A nanobody against the helical face of an HPr protein

The binder covered a mostly helical surface of its target, a phosphotransferase system HPr family protein from Eubacteriales. This surface mixed charged, polar and hydrophobic side chains and took in some neighbouring loops. The binder was a 116-residue nanobody, numbered sequentially along its chain, as was the target. All structures and effects on binding were computed, and none was measured.

Target sequence: MVTRKIVIRDPAGLHLRPAQKFCEIAMQYECGISFEVPGGSICANAKSVLSVLAAGIKGGTAIIVRCDGADEDEALEAFVSEFGEE

Starting nanobody: EVQLQASGGGLVQAGGSLRLSCAASRSLSGFLVMGWYRQAPGKQRELVASIGLSGIIRYPDSVKGRFAISRDNAENTVYLQMNSLKPEDTAVYYCNTIDMFGRRFWGQGTQVTVSS

Here is the predicted structure of the unmutated complex.
Amino acid sequence: MVTRKIVIRDPAGLHLRPAQKFCEIAMQYECGISFEVPGGSICANAKSVLSVLAAGIKGGTAIIVRCDGADEDEALEAFVSEFGEE
Amino acid sequence: EVQLQASGGGLVQAGGSLRLSCAASRSLSGFLVMGWYRQAPGKQRELVASIGLSGIIRYPDSVKGRFAISRDNAENTVYLQMNSLKPEDTAVYYCNTIDMFGRRFWGQGTQVTVSS
Repeated sequence: MVTRKIVIRDPAGLHLRPAQKFCEIAMQYECGISFEVPGGSICANAKSVLSVLAAGIKGGTAIIVRCDGADEDEALEAFVSEFGEE
Repeated sequence: EVQLQASGGGLVQAGGSLRLSCAASRSLSGFLVMGWYRQAPGKQRELVASIGLSGIIRYPDSVKGRFAISRDNAENTVYLQMNSLKPEDTAVYYCNTIDMFGRRFWGQGTQVTVSS
């Protein structure tokens, strides 16, 4: 299992197109992928568009992405590449 | 539900090219991810290429630079262009799609055989 803190820079947060893109990346990997807000109580499934939208992530929010499985490193790198660290 | 029809397989010499097609029975815009997998005898199925609705593409290192995935939404078809083929690319190739609910749909396979 690998994790990374990522700040969602898009002003729309994880709504509409950014949520779709987030989920598309997750769906291309076999490992389990989830995320949460630091200090939050709920872990969202990255492979469910409804779960990503329900998390209500706003622009500027930091999230912790967790990848667990055979391709976990590649998956995490893909999220960093598409959504970036500062 | 969707039916996927894969075609374009065959016998080709090493160094050659093939183009696989995967025709869907309905619009591809209903699927978030489309992909190609392959399985050689006695081996586990492995990803060959995938493409998201937004255009984000993944290739494993074993095919990167040699294979190209694309889609044509007007024709409801996903393509796999395979260049510089090697004997180790010999396998049954399957296409699949994933909808927005995470449901995965598989097509029937098409045989690709690369002779040395």

At the start, the binder's L32 and V33 in CDR1 and I98 in CDR3 gathered around target M27, and its F101 rested on target L50. In and around CDR2, binder S50 hydrogen-bonded to target Q28, and L53 and S54 to target E24. Binder I56 lay against target K21, I25 and E82, while R58 formed salt bridges with target D71 and E74. Each variant was built on, and compared with, the best design up to that point, called the working design.

According to the structural model, I56→F with G102→E increased binding. In CDR2, F56 kept the backbone hydrogen bond to target Q28 and the contacts with I25 and E82, and traded K21 for A78. In CDR3, glycine had only grazed target M27, whereas E102 lay against target K47. A ring covering more nonpolar surface and an acid beside a lysine were both plausible gains, but their effects could not be separated. Both changes entered the working design.

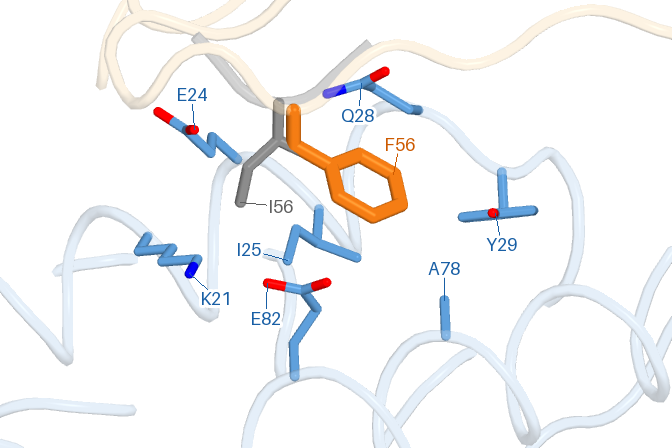
I56→F near target I25, A78 and E82, with the old side chain gray, the new one orange and target residues blue. Throughout, dashed lines are the polar contacts of just the one model drawn; a bond that most other predictions lack is treated as absent in the text.

The predicted affinity conferred by L32→E with R104→G trailed that of the working design by a wide margin. E32 still touched target M27, as leucine had, but brought a negative charge close to target E24, so repulsion was a likely cause. The loss of R104 in CDR3, which had only brushed target M27, may also have mattered. The pair was dropped.

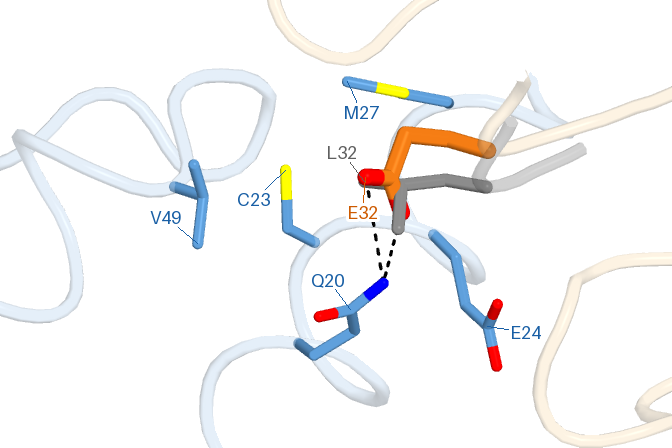
L32→E near target Q20, C23, E24, M27 and V49.

Binding was modelled for G30→D, which neither helped nor hurt. Neither residue made lasting contact with the target from this CDR1 position, which probably explained the tolerance. The working design stayed as it was.

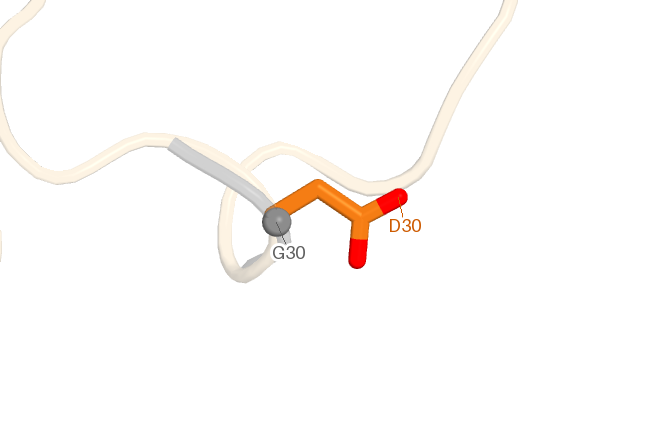
G30→D, with no target residue close enough to be drawn.

The R58→E variant's predicted affinity sank far below that of the working design. Arginine had lain along target Q28 and Y29, hydrogen-bonded to the Q28 backbone and paired with D71 and E74. With glutamate, the binder could not be placed reliably. Reversing the charge presumably turned attraction to those acids into repulsion, and R58 was retained.

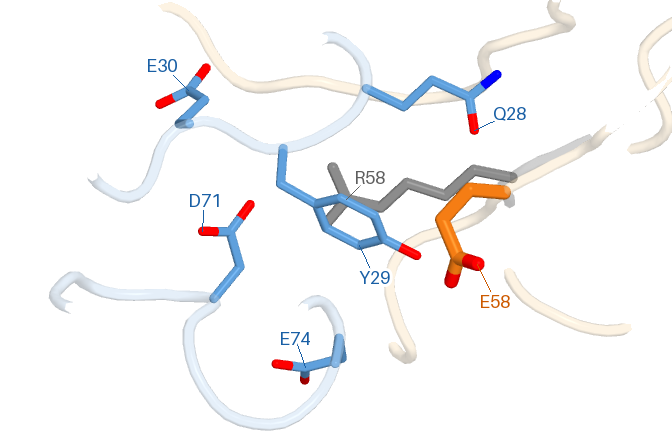
R58→E near target Q28, Y29, D71 and E74.

The variant with V33→I and R58→V was predicted to be a worse binder than the working design. I33 touched the same target residues as V33, namely E24, M27 and Q28. V58 still met target Q28 and Y29 but lacked arginine's hydrogen bond and salt bridges, the likelier source of the loss, although CDR3 contacts also shifted. Neither change was kept.

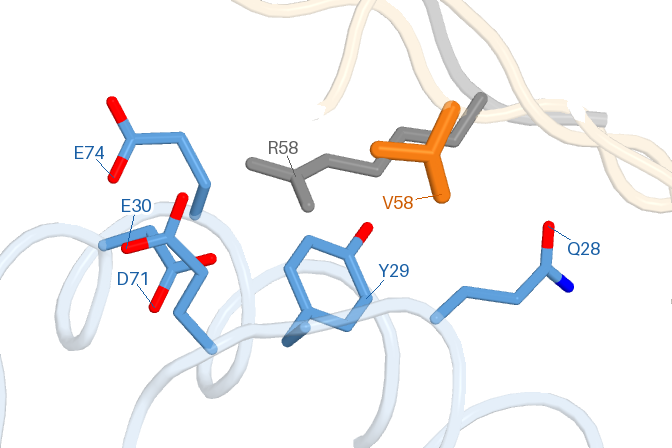
R58→V near target Q28, Y29, D71 and E74.

In the model, G52→S with R58→S greatly decreased binding. S58 hardly reached target Q28 and Y29 and formed no salt bridges. In CDR2, S52 hydrogen-bonded to target E24, which glycine had only skimmed, but the neighbouring binder L53 lost its backbone bond to that residue. A disturbed loop and the missing arginine may both have contributed, and the variant was discarded.

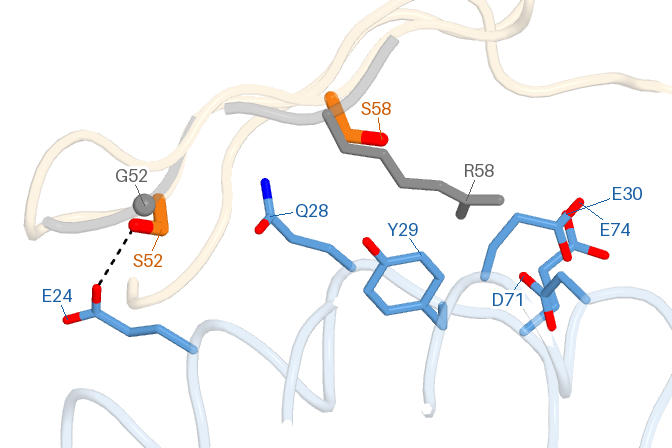
R58→S and G52→S near target E24, Q28, Y29, D71 and E74.

The computed affinity with S54→V fell short of the working design's. Valine touched target K21 and E24 and preserved the backbone bond to E24, but could not replace the bond made by serine's hydroxyl. This charged patch seemed to prefer a side chain capable of hydrogen bonding, and the change was not adopted.

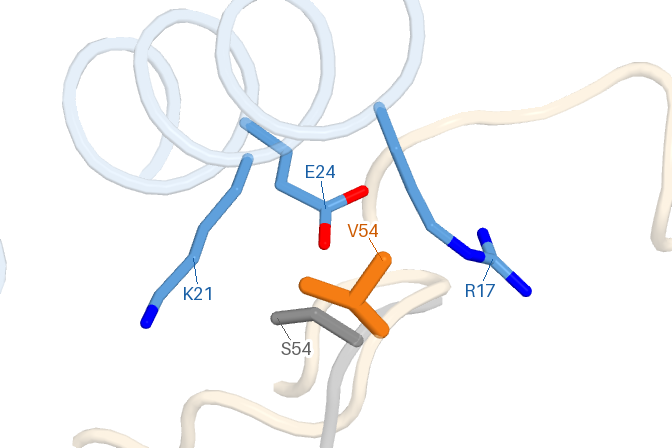
S54→V near target R17, K21 and E24.

Binding was computed for S50→Q with S54→E, which hurt it badly. E54 gave up serine's side-chain bond to target E24 but gained a salt bridge with target R17 and a hydrogen bond to Q20. Q50 still touched target Q28 but lost serine's hydrogen bond to it. Crowding at binder position 50, or an acid next to target E24, may have outweighed the new bonds. Both changes were dropped.

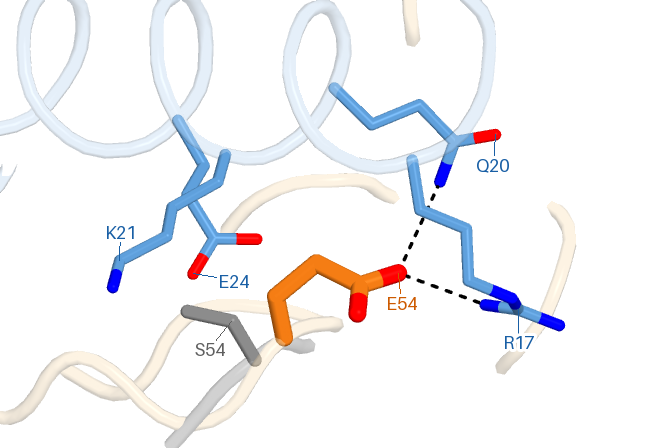
S54→E near target R17, Q20, K21 and E24.

With S50→Y and G55→N, predicted affinity dropped far below that of the working design. S50 had hydrogen-bonded to target Q28, and G55 in CDR2 had lightly touched target E24. The variant had no dependable placement, so its contacts could not be read. Either enlargement might have spoiled the fit, and neither was kept.

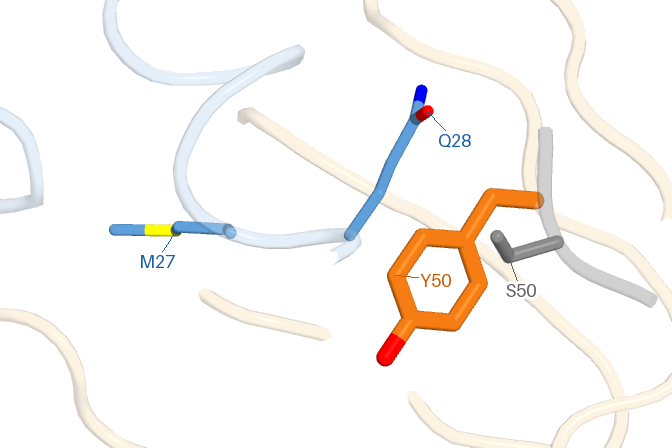
S50→Y near target M27 and Q28.

The M100→I variant was expected to bind about as well as the working design. Methionine in CDR3 had rested on target V49, while the shorter, branched isoleucine only grazed V49 and M27. That contact apparently mattered little, and M100 stayed.

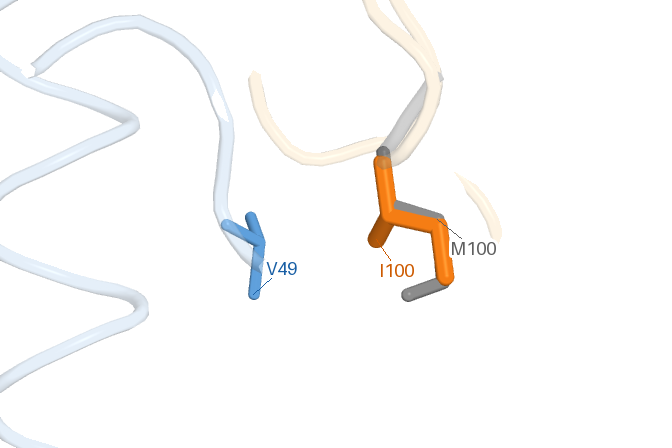
M100→I near target V49.

According to the model, I51→V left binding essentially unaffected. Both CDR2 residues made only marginal contact with target Q28, so trimming a methyl group probably removed nothing the interface used. The working design kept I51.

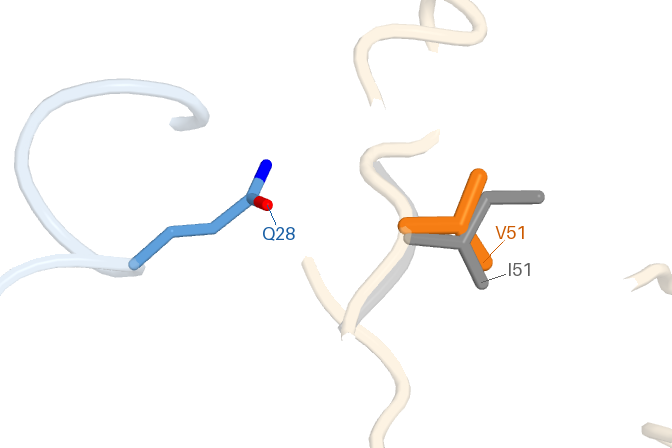
I51→V near target Q28.

The predicted affinity conferred by S54→R exceeded that of the working design. Arginine lost serine's side-chain bond to target E24 but kept the backbone bond, stretched along target R17, Q20, K21 and E24, and hydrogen-bonded to Q20. Binder G55 gained a backbone bond to target E24, and binder L32 added contacts with target C23 and E24. The broader fit apparently outweighed the like charge of target R17 nearby. R54 joined the working design.

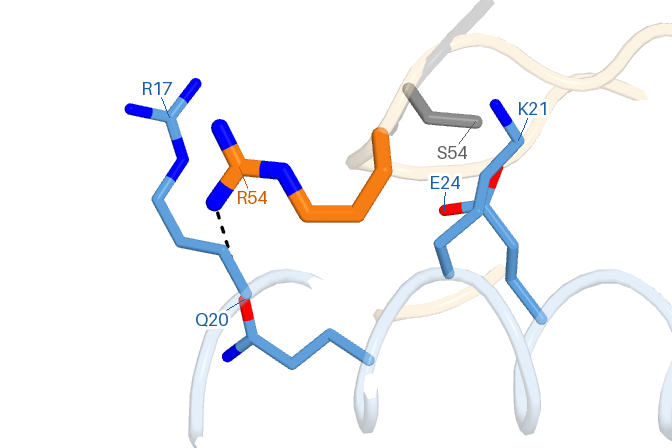
S54→R near target R17, Q20, K21 and E24.

Binding was modelled for R54→S with E102→Q, which weakened it. Serine regained its side-chain bond to target E24 but lost R17 and Q20, and the recent gains at binder L32 and G55 disappeared. E102, by then hydrogen-bonded to target S48, gave way to a glutamine bonded to the target K47 backbone. Undoing the previous change could have explained the loss by itself, leaving the effect of Q102 unknown. R54 and E102 remained.

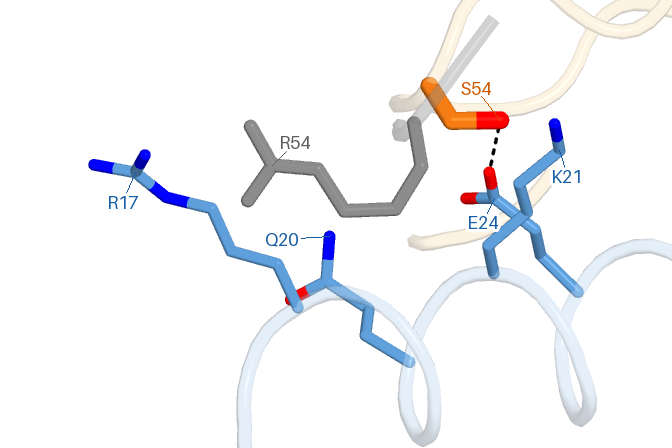
R54→S near target R17, Q20, K21 and E24.

The predicted affinity of the variant with G55→Y and F56→H sank well below the working design's. Both positions kept their backbone hydrogen bonds. However, F56 had by then spread across target K21, E24, I25, Q28, Y29, A78 and E82, whereas the smaller, more polar histidine lay against only E24 and I25. Tyrosine may also have strained the loop where glycine had been. The pair was rejected.

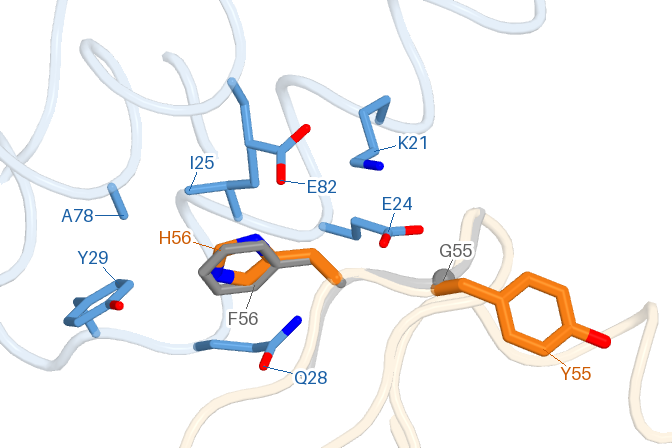
F56→H and G55→Y near target E24, I25, Y29, A78 and E82.

The G55→L variant was predicted to be a much worse binder than the working design. Leucine kept the backbone bond to target E24 but added no contact, while binder F56 lost its side-chain contacts with target E24 and Q28, and binder L32 no longer met E24. Glycine allows backbone angles that other residues resist, and this loop probably needed that freedom. G55 was retained.

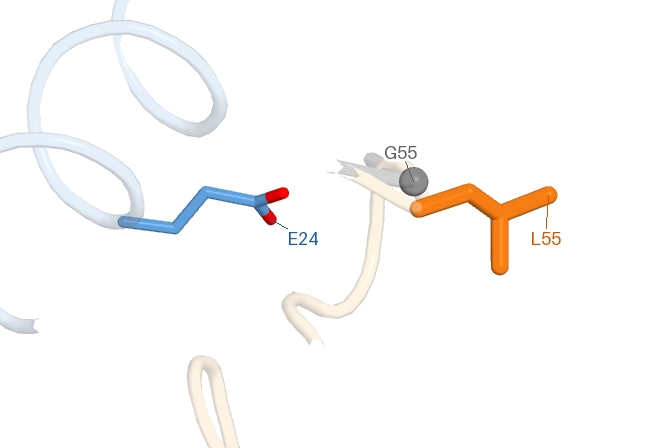
G55→L near target E24.

In the structural model, G52→H sharply decreased binding. Glycine had sat just within reach of target E24 and Q28, and with histidine no convincing complex emerged. There was probably no room for a ring between the loop and the target helix, so G52 stayed.

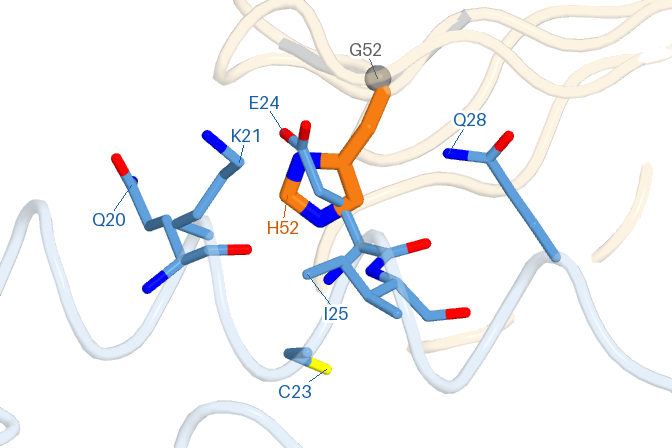
G52→H laid onto the earlier design's pose, near target E24, I25 and Q28.

The computed affinity with R58→K and D99→I lagged far behind the working design's, and the binding position became uncertain. Lysine kept the positive charge but lacked the broad, flat guanidinium group with which arginine had engaged target D71 and E74. D99 in CDR3 had scarcely touched target M27 but might have supported its own loop. Neither change could be blamed alone, and both were dropped.

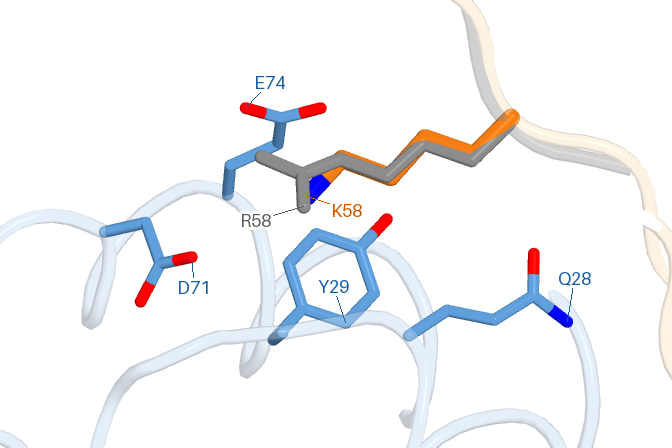
R58→K laid onto the earlier design's pose, near target Q28, Y29, D71 and E74.

Binding was computed for G30→D with L32→M, which helped it. D30 again made no lasting target contact. M32 kept leucine's contacts with target Q20, C23 and M27 and exchanged E24 for V49, while binder M100 settled onto target V49 and L50. Some contacts lapsed, including binder E102's bond to target S48. Since G30→D alone had been neutral earlier, the gain probably came from flexible methionine fitting this largely nonpolar patch. Both changes were carried forward.

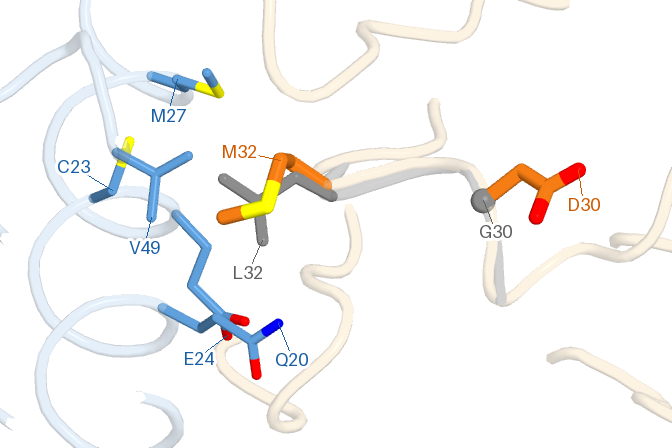
L32→M and G30→D, with target Q20, C23, E24, M27 and V49 drawn.

With G52→A and L53→V, predicted affinity fell far below that of the working design. Both new side chains pressed on target E24, and binder R54 gained a salt bridge with it. However, binder positions 53, 55 and 56 lost their backbone bonds to that glutamate. The added methyl group or the branched valine probably pushed the loop out of register, and neither was kept.

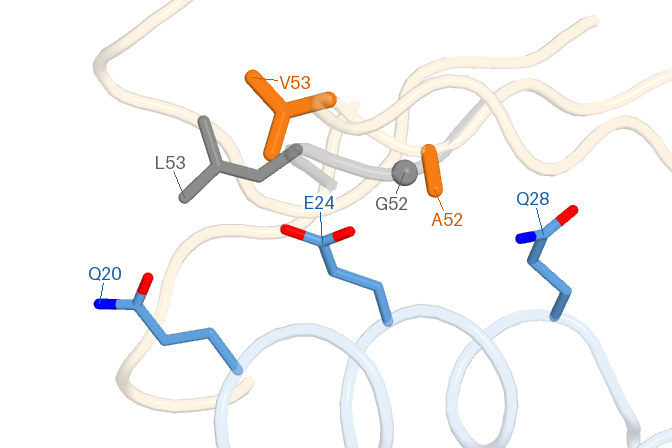
G52→A and L53→V near target Q20, E24 and Q28.

The best design overall carried G30→D, L32→M, S54→R, I56→F and G102→E. It was predicted to bind far better than the starting nanobody, with a confidently modelled interface.

Final nanobody: EVQLQASGGGLVQAGGSLRLSCAASRSLSDFMVMGWYRQAPGKQRELVASIGLRGFIRYPDSVKGRFAISRDNAENTVYLQMNSLKPEDTAVYYCNTIDMFERRFWGQGTQVTVSS

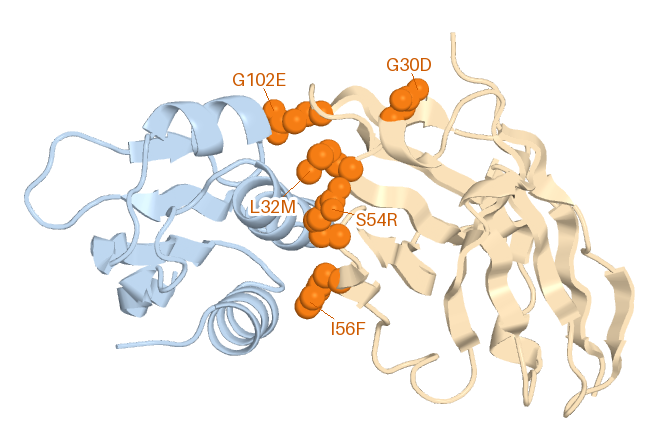
The final complex, with the target pale blue, the binder pale orange and side chains that differ from the start as orange spheres.

Overall, the predictions favored a CDR2 whose backbone at positions 53 to 56 hydrogen-bonded to target E24, with glycines at 52 and 55 and a small S50 bonded to target Q28. Around that core, they favored a long, hydrogen-bonding arginine at binder position 54 reaching target Q20, phenylalanine at 56 over target I25 and A78, and arginine at 58 facing target D71 and E74. The target's nonpolar M27, V49 and L50 suited hydrophobic partners, namely binder M32, V33, I98, M100 and F101. Binder E102 sat plausibly beside target K47, though its benefit was never isolated, and positions 30, 51 and 100 tolerated the substitutions tried.

The predictions argued against bulk at binder positions 52 and 55, valine at 54 and an acid at 58. With less certainty, because the changes came in pairs, they also disfavored other replacements for R58, larger residues at 50, histidine at 56 and acids near target E24. A new salt bridge or hydrogen bond was no assurance of better predicted binding, particularly when the CDR2 backbone lost its hold on target E24.